Target, ABM domain-containing protein: MAKAYLQITLKINAPEREAATKVYTAYKEPFLSGISGAVSKELLVRDEDVQVLHGFTSEADAKAYLESDLFTNDVVVGLKDLLQAEPEIRIYSTF
Starting binder, a nanobody: QVQLVETGGGLVQAGGSLRLSCAASGRTSSIFNVAWFRQAPGTEREFVALIRPFRLTKYADSVKGRFVISRDNDKNMAYLQMNSLKSEDTAIYYCGASENPGARYQVLQERYDYWGQGTQVTVSS

Predicted starting complex, target first:
């Protein structure tokens, strides 16, 4: 039951899509099992970009994730060379 | 193996604005975090602002709403836009860079591997 969502939108060209998907897959379970307040994680795909949609029990938990070792040491490092532009990061509360 | 050079310091009247620049050269692809610290005479160096990958930022409470940190990855530049300057902002401003992607404790100067020479900012009343 998510009360907040973290959207990370990534510009990734076709040749890099498989590598980016492996990063997502590698860290989905560590996110769900190890990150406080994590309730869901999904990879949304379209031709122009991809988005990792993270559900959290609170907005504070979403913000804390962005400072976590999983995000900074694993996700950011794994994606650094695959991106065509700086990602867009947005946090929303549910209504 | 990374060199940092700060520019843009100077004398400015209270209420004014100034933009500091930090130019990085060398093995800049290894840099994750960039920060500004400042030091007034007789004080310890204090955290001002940092920018992480994905344009994530953090600010000291004393400068929130007045200062904006940014970076231009294509030019290996980081910037500190300082608005609504006050006399207490007078200090030598240092640019620091870290090869460690971690965010925790990055408000501490010990977490930065490289430093520039500093640039003086003086705010007159």
């Amino acid at each position: 039951m998510a009360k907040a969502y973290l959207q990370i939108t990534l510009k990734i060209n076709a040749p890099e899509r498989e590598a980016a998907t492996k990063v997502y897959t590698a860290y989905k379970e560590p996110f769900l099992s190890g990150i406080s307040g994590a309730v869901s994680k999904e990879l949304l795909v379209r031709d122009e970009d991809v988005q990792v949609l993270h559900g959290f029990t609170s907005e504070a938990d979403a913000k804390a994730y962005l400072e976590s070792d999983l995000f900074t040491n694993d996700v950011v490092v794994g994606l650094k060379d695959l991106l065509q532009a700086e990602p867009e990061i947005r946090i929303y509360s549910t209504f | 193996q990374v060199q940092l050079v700060e520019t843009g310091g100077g004398l400015v009247q209270a209420g004014g604005s100034l933009r500091l620049s930090c130019a990085a050269s060398g093995r800049t692809s290894s840099i994750f975090n960039v920060a500004w610290f400042r030091q007034a005479p007789g004080t310890e160096r204090e955290f001002v602002a940092l920018i992480r990958p994905f344009r994530l930022t953090k600010y000291a409470d004393s400068v929130k709403g007045r200062f904006v940190i940014s970076r231009d990855n294509d030019k290996n530049m980081a910037y500190l836009q300082m608005n609504s300057l006050k006399s207490e902002d007078t200090a030598i401003y240092y640019c620091g860079a870290s090869e460690n992607p971690g965010a925790r404790y990055q408000v501490l100067q010990e977490r930065y591997d490289y430093w520039g020479q500093g640039t003086q900012v003086t705010v007159s009343s």

The target sequence may be one domain of the full protein. The site is a mostly greasy surface with a charged rim. Helices supply Leu66, Glu67, Phe71, Thr72, Asn73, Val75, Val76, Val77, Leu79 and Lys80. Strands add Ile8, Leu10, Glu88 and Ile89, and loops add Ser68, Leu83, Glu86 and Pro87.

A nanobody reads such a surface mainly with three variable loops, CDR1, CDR2 and CDR3. Residues are numbered sequentially along each chain. Every structure here, and every verdict on whether an edit helps or hurts binding, comes from computation, not from a measurement.

The starting binder has no reliably modelled position on the target, so its contacts cannot be listed. Each mutant is compared with the parent sequence, meaning the best design so far.

### Mutant 1: P101H

The thing to know about P101H is that it is predicted to weaken the interaction with the target. The parent sequence keeps Pro101.

Position 101 lies in CDR3. The edit replaces a compact, rigid, nonpolar residue with a larger, polar ring. Neither version is placed reliably on the target, so no contacts are available to explain the drop.

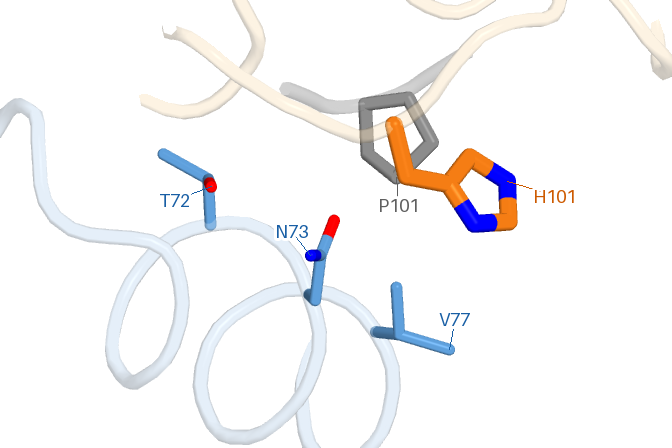
P101H in close-up, with the old side chain gray, the new one orange and the target's Thr72, Asn73 and Val77 blue. These views use one predicted model apiece and draw its polar contacts as dashes; the discussion ignores those that don't recur across predictions.

### Mutant 2: L56H with N100D

Binding was evaluated for L56H together with N100D, a pair predicted to hurt binding. Neither edit is carried forward.

Leu56 sits in CDR2 and Asn100 in CDR3. The first edit swaps a greasy side chain for a polar ring; the second adds a negative charge. Because they arrive together, the loss cannot be assigned to either, and again there are no dependable contacts to consult.

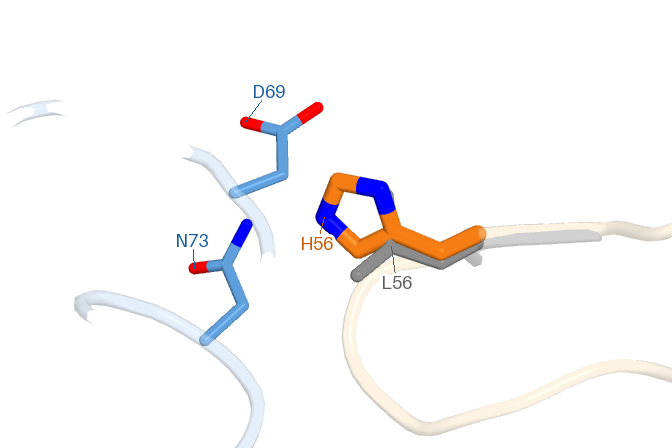
L56H in close-up, with the old binder laid onto the new pose and the target's Asp69 and Asn73 drawn.

### Mutant 3: F54L

Under F54L, the predicted affinity of this binder moves downward. Phe54 stays in the parent sequence.

This CDR2 edit keeps the side chain greasy but removes its aromatic ring. The loss of flat ring surface may matter, though that is only an inference: neither version has a trustworthy modelled interface.

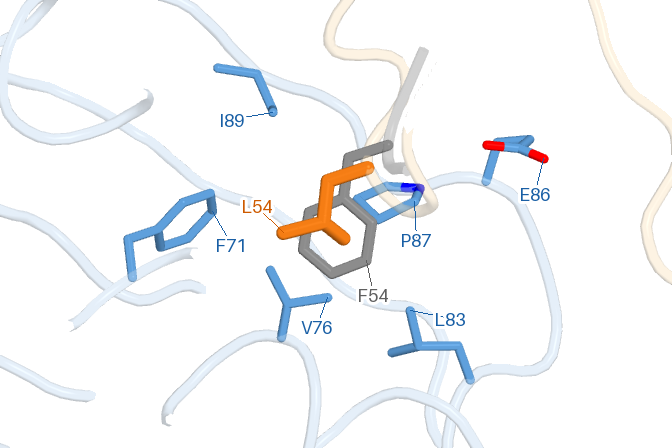
F54L in close-up, beside the target's Phe71, Val76, Leu83, Glu86, Pro87 and Ile89.

### Mutant 4: F32Y

The F32Y variant's affinity for the target is estimated to be higher than that of the parent sequence. The edit is kept, so Tyr32 now belongs to the parent.

Position 32 is in CDR1. The edit adds one hydroxyl group to an aromatic ring. The binder now has a usable modelled pose, in which Tyr32 lies against the target's Val76, Val77 and Lys80. A side chain that is both aromatic and slightly polar plausibly suits a spot where valines meet a lysine. Phe32 had no reliable contacts, so a direct before-and-after comparison isn't possible.

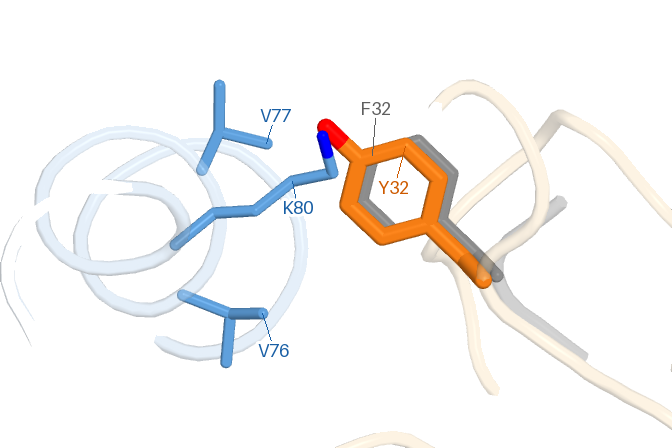
F32Y in close-up, with the target's Val76, Val77 and Lys80.

### Mutant 5: P101D

The P101D variant has been scored against the parent sequence, and its predicted binding was judged far worse. Pro101 remains.

With a modelled interface now in hand, Pro101 can be seen touching the target's Val77. Aspartate brings a negative charge to that greasy neighbor, and the reliable pose disappears. A likely reason is that a charged group is poorly matched to valine.

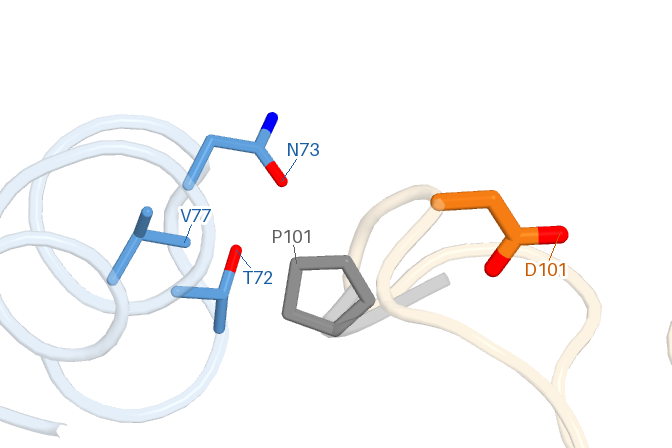
P101D in close-up, laid onto the earlier design's pose near the target's Thr72, Asn73 and Val77.

### Mutant 6: Y105G with R111K

Logged: Y105G with R111K. Predicted affinity for the target: improved. Both edits enter the parent sequence.

Both positions are in CDR3. One edit removes a large aromatic side chain, while the other exchanges one positively charged residue for another. Neither position has a lasting contact with the target before or after, so the interface doesn't explain the gain. Nor can the pair be separated: either edit, or both, could be responsible.

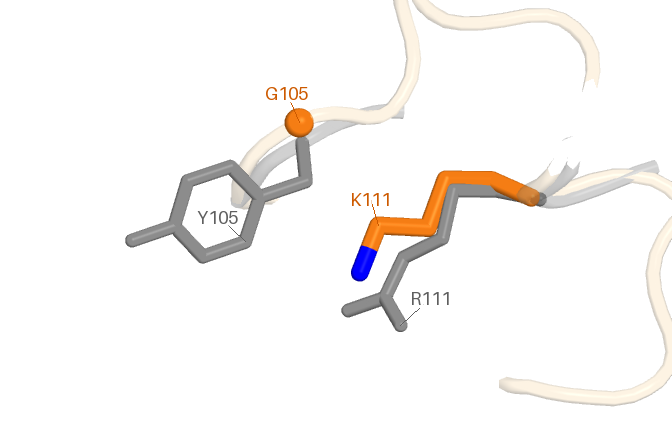
Y105G and R111K in close-up, with no target residue near enough to be drawn.

### Mutant 7: L56R

The thing to know about L56R is that it is predicted to weaken the interaction with the target. Leu56 is retained.

In the parent, this CDR2 leucine nestles among the target's Leu66, Phe71 and Ile89. Arginine still touches Phe71 and gains hydrogen bonds to the backbone of Leu66 and to Thr72, but its contact with Ile89 is gone. Elsewhere, Tyr32 loses Val76 and Arg52 loses its hydrogen bond to the backbone of Leu66. The new polar contacts apparently don't repay the cost of placing a long, charged chain in a greasy setting.

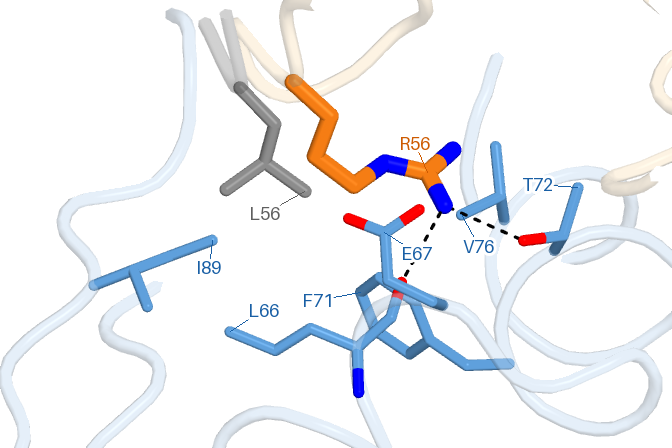
L56R in close-up, among the target's Leu66, Glu67, Phe71, Thr72, Val76 and Ile89.

### Mutant 8: F54W

Binding was evaluated for F54W, which is predicted to help. Trp54 joins the parent sequence.

Phe54 already meets the target's Phe71, Val76, Leu83, Pro87 and Ile89, and its backbone hydrogen-bonds to Glu86. Tryptophan keeps all of this and adds Ile8 and Leu79. Two contacts vanish elsewhere: Tyr32 with Val76, and Leu56 with Leu66. The larger aromatic surface probably outweighs those losses by covering more of the greasy patch.

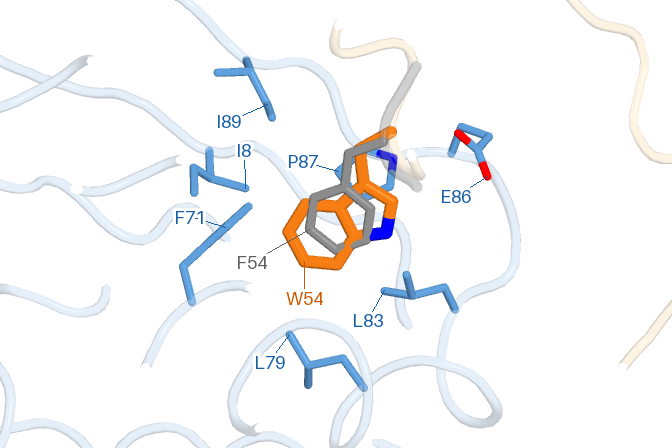
F54W in close-up, with the target's Ile8, Phe71, Leu79, Leu83, Glu86, Pro87 and Ile89.

### Mutant 9: R55G

Under R55G, the predicted affinity of this binder moves sharply downward. Arg55 stays.

This CDR2 arginine lies alongside the target's Glu86, and its side chain hydrogen-bonds to the backbone of Pro87. Glycine has no side chain to do either, and the modelled pose is no longer reliable. Lost contacts are one possible reason; the extra backbone freedom that glycine allows is another.

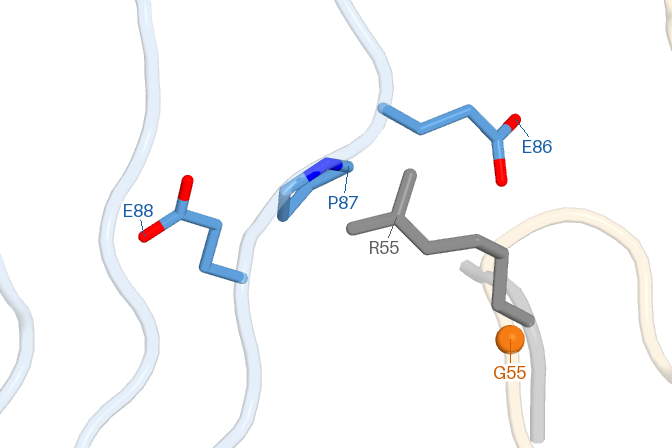
R55G in close-up, laid onto the earlier design's pose near the target's Glu86, Pro87 and Glu88.

### Mutant 10: R55A

The R55A variant's affinity for the target is estimated to be close to that of the parent sequence. With no gain to bank, the parent keeps Arg55.

Alanine, too, gives up the hydrogen bond to Pro87's backbone, and it keeps only a slight touch on Glu86. Yet the predicted binding holds. Set beside R55G, this suggests that the arginine's contacts are not essential and that glycine's flexibility may be the larger problem.

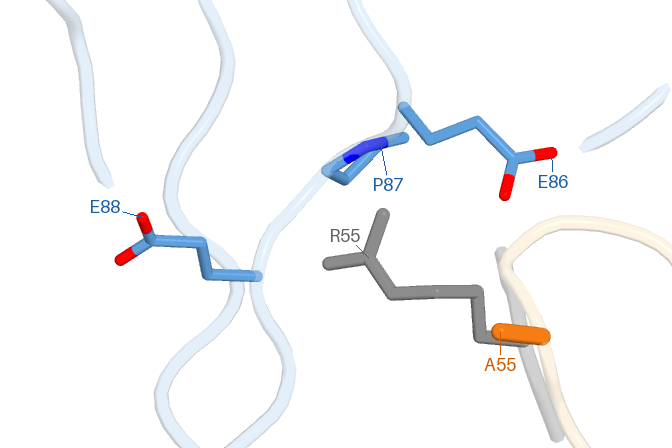
R55A in close-up, with the target's Glu86, Pro87 and Glu88.

### Mutant 11: Q109P

The Q109P variant has been scored against the parent sequence, and its predicted binding was judged equivalent. Gln109 remains in the parent.

This CDR3 edit replaces a flexible polar residue with a rigid one. Neither side chain maintains a contact with the target, which is consistent with the unchanged prediction.

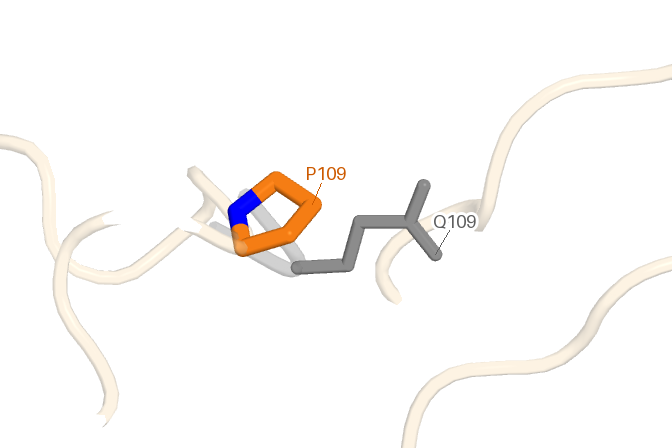
Q109P in close-up, with no target residue near enough to be drawn.

### Mutant 12: L56Y

Logged: L56Y. Predicted affinity for the target: much worsened. Leu56 is kept again.

In the current parent, Leu56 rests against the target's Phe71 and Ile89. Tyrosine is bulkier and carries a polar hydroxyl, and with it the dependable pose is lost. The space beside Phe71 and Ile89 may simply not accommodate the larger ring.

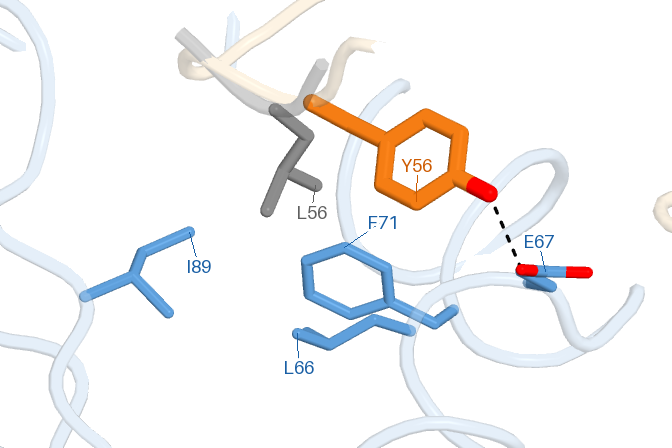
L56Y in close-up, near the target's Leu66, Glu67, Phe71 and Ile89.

### Mutant 13: Y32Q with K58R

The thing to know about Y32Q with K58R is that the pair is predicted to weaken the interaction with the target severely. Neither edit is adopted.

Tyr32 touches the target's Val77 and Lys80; glutamine has no stable contact there. In CDR2, Arg58 preserves the salt bridge that Lys58 makes with Glu67. Other contacts also go: Ser29's backbone hydrogen bond to Lys80, Pro53 against Val76, and Trp54 against Ile8. The missing aromatic ring is the likelier culprit, but this mutant alone cannot prove it.

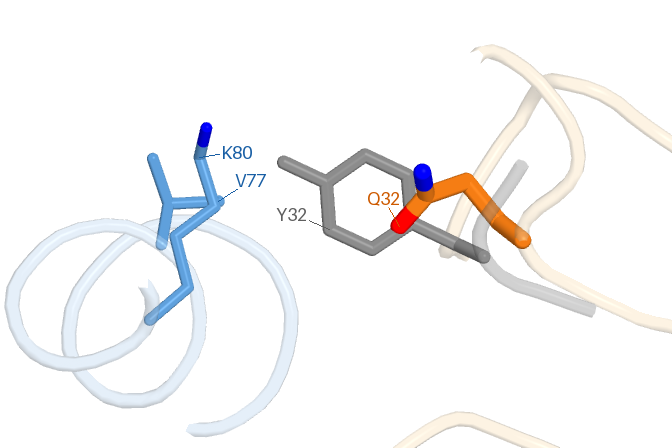
Y32Q in close-up, with the target's Val77 and Lys80.

### Mutant 14: Y32H

Binding was evaluated for Y32H, which is predicted to hurt it badly. Tyr32 stays.

Here position 32 changes alone. Histidine also has a ring, but a smaller and more polar one, and it holds no steady contact with the target. Ser29's backbone hydrogen bond to Lys80, Pro53's contact with Val76 and Trp54's backbone hydrogen bond to Glu86 are lost as well. Size and greasiness both seem to count here.

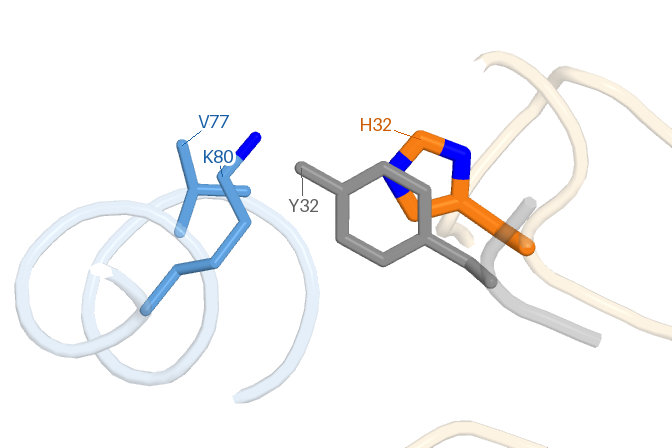
Y32H in close-up, with the target's Val77 and Lys80.

### Mutant 15: Y32Q with L56I

Under Y32Q with L56I, the predicted affinity of this binder moves far downward. The parent is unchanged.

Ile56 keeps Leu56's contacts with the target's Phe71 and Ile89, as might be expected of a similarly sized greasy residue. Gln32 again finds no steady partner. The backbone hydrogen bonds from Ser29 to Lys80 and from Trp54 to Glu86 disappear, as does Trp54's contact with Ile8. The contacts point toward position 32, though the edits are not tested separately.

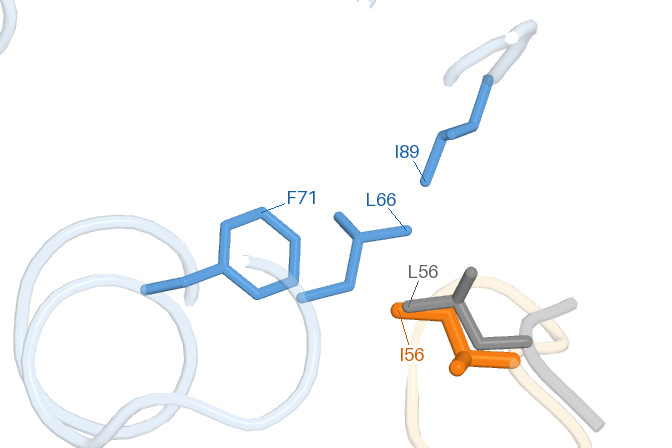
L56I in close-up, with the target's Leu66, Phe71 and Ile89.

### Mutant 16: S29D

The S29D variant's affinity for the target is estimated to be close to that of the parent sequence, which keeps Ser29.

This CDR1 residue uses its backbone to hydrogen-bond to the target's Lys80, and Asp29 does the same. Since the contact doesn't depend on the side chain, it plausibly survives the swap. The added negative charge brings no predicted benefit, despite the nearby lysine.

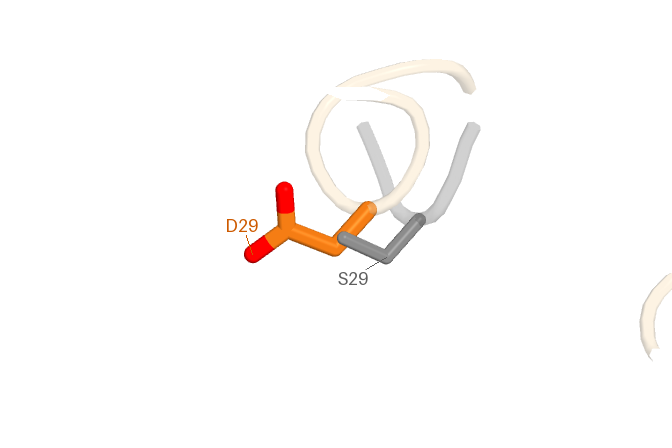
S29D in close-up, with no target residue near enough to be drawn.

### Mutant 17: W54L

The W54L variant has been scored against the parent sequence, and its predicted binding was judged far worse. Trp54 is retained.

Trp54 spans the target's Ile8, Phe71, Val76, Leu79, Leu83, Pro87 and Ile89, with a backbone hydrogen bond to Glu86. Leucine is greasy but much smaller and not aromatic, and the reliable pose vanishes. It probably cannot cover the same surface.

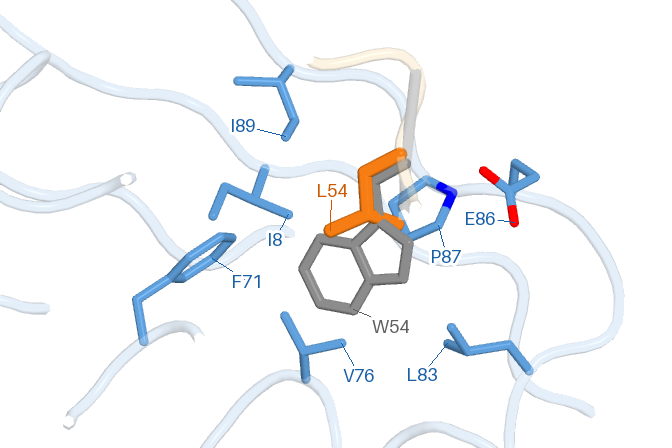
W54L in close-up, laid onto the earlier design's pose near the target's Ile8, Phe71, Val76, Leu83, Glu86, Pro87 and Ile89.

### Mutant 18: W54M

Logged: W54M. Predicted affinity for the target: severely worsened. Trp54 stays in place.

Methionine is longer than leucine and still greasy, yet the trustworthy pose is lost here too. Greasiness alone appears insufficient at this position; the broad aromatic surface seems to matter.

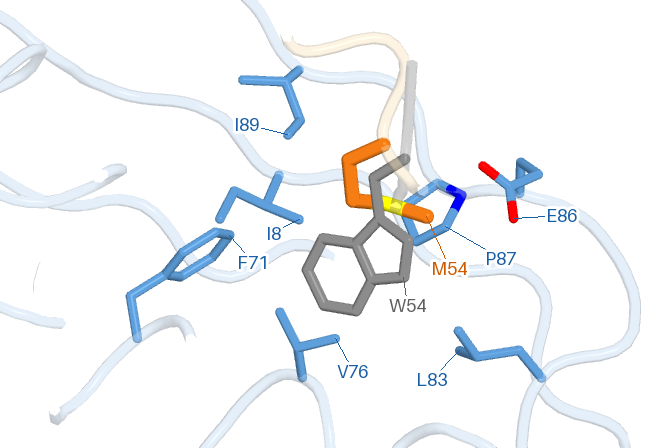
W54M in close-up, laid onto the earlier design's pose near the target's Ile8, Phe71, Val76, Leu83, Glu86, Pro87 and Ile89.

### Mutant 19: Q106M

The thing to know about Q106M is that it is predicted to strengthen the interaction with the target. Met106 enters the parent sequence.

This CDR3 edit trades a polar side chain for a greasy one of similar length. Neither residue has a lasting contact with the target, so the modelled interface leaves the improvement unexplained.

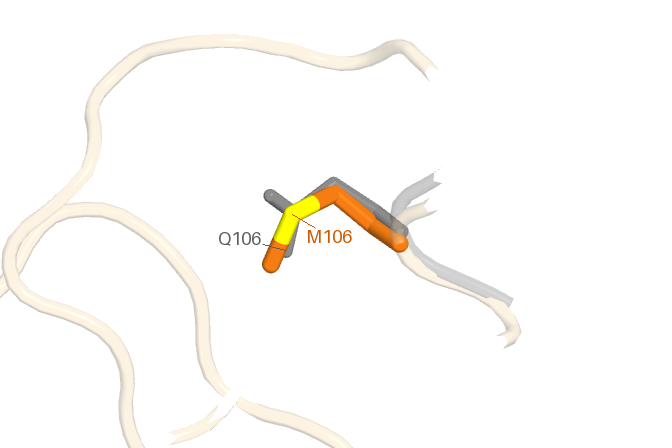
Q106M in close-up, with no target residue near enough to be drawn.

### The final design

The best design overall is the Q106M mutant, which also carries F32Y, F54W, Y105G and R111K. It is predicted to bind far better than the starting binder, and its modelled interface is well defined.

Final binder: QVQLVETGGGLVQAGGSLRLSCAASGRTSSIYNVAWFRQAPGTEREFVALIRPWRLTKYADSVKGRFVISRDNDKNMAYLQMNSLKSEDTAIYYCGASENPGARGMVLQEKYDYWGQGTQVTVSS

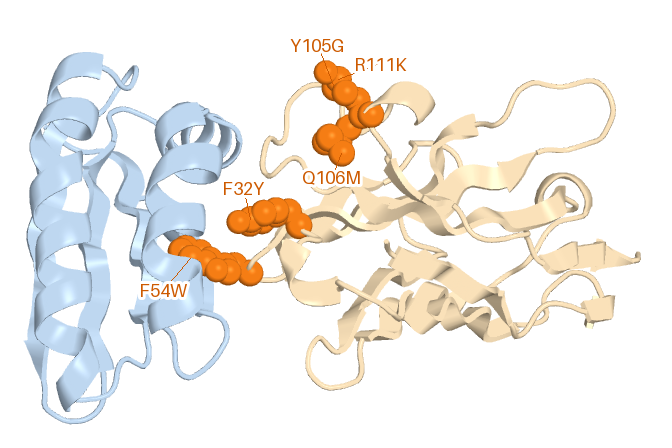
The whole final complex, with the target pale blue, the binder pale orange and the side chains that differ from the start shown as orange spheres.

### What this target wants from a binder

The predictions favor a large aromatic side chain at position 54, where tryptophan covers the greasy patch from Ile8 to Ile89. Phenylalanine does less well, and leucine and methionine fail badly. Position 56 favors a mid-sized greasy residue against Phe71 and Ile89. Arginine and tyrosine are both unfavorable there; isoleucine keeps the contacts but is tried only alongside a damaging partner.

At position 32, tyrosine is favored beside Val77 and Lys80. Histidine is clearly worse alone, and glutamine fares badly in both of its pairings. At 101, proline suits the neighborhood of Val77 and Asn73, while aspartate and histidine are best avoided.

Charge belongs at the rim. Arg55 pairs with Glu86, yet alanine is predicted to do about as well, so the firmer advice is to avoid glycine. A positive charge at 58 can meet Glu67. Ser29 reaches Lys80 through its backbone, leaving some freedom in its side chain.

Finally, the gains from Q106M and from the Y105G and R111K pair come without direct contacts to explain them. They are worth keeping in this design, but they don't yet offer a general rule.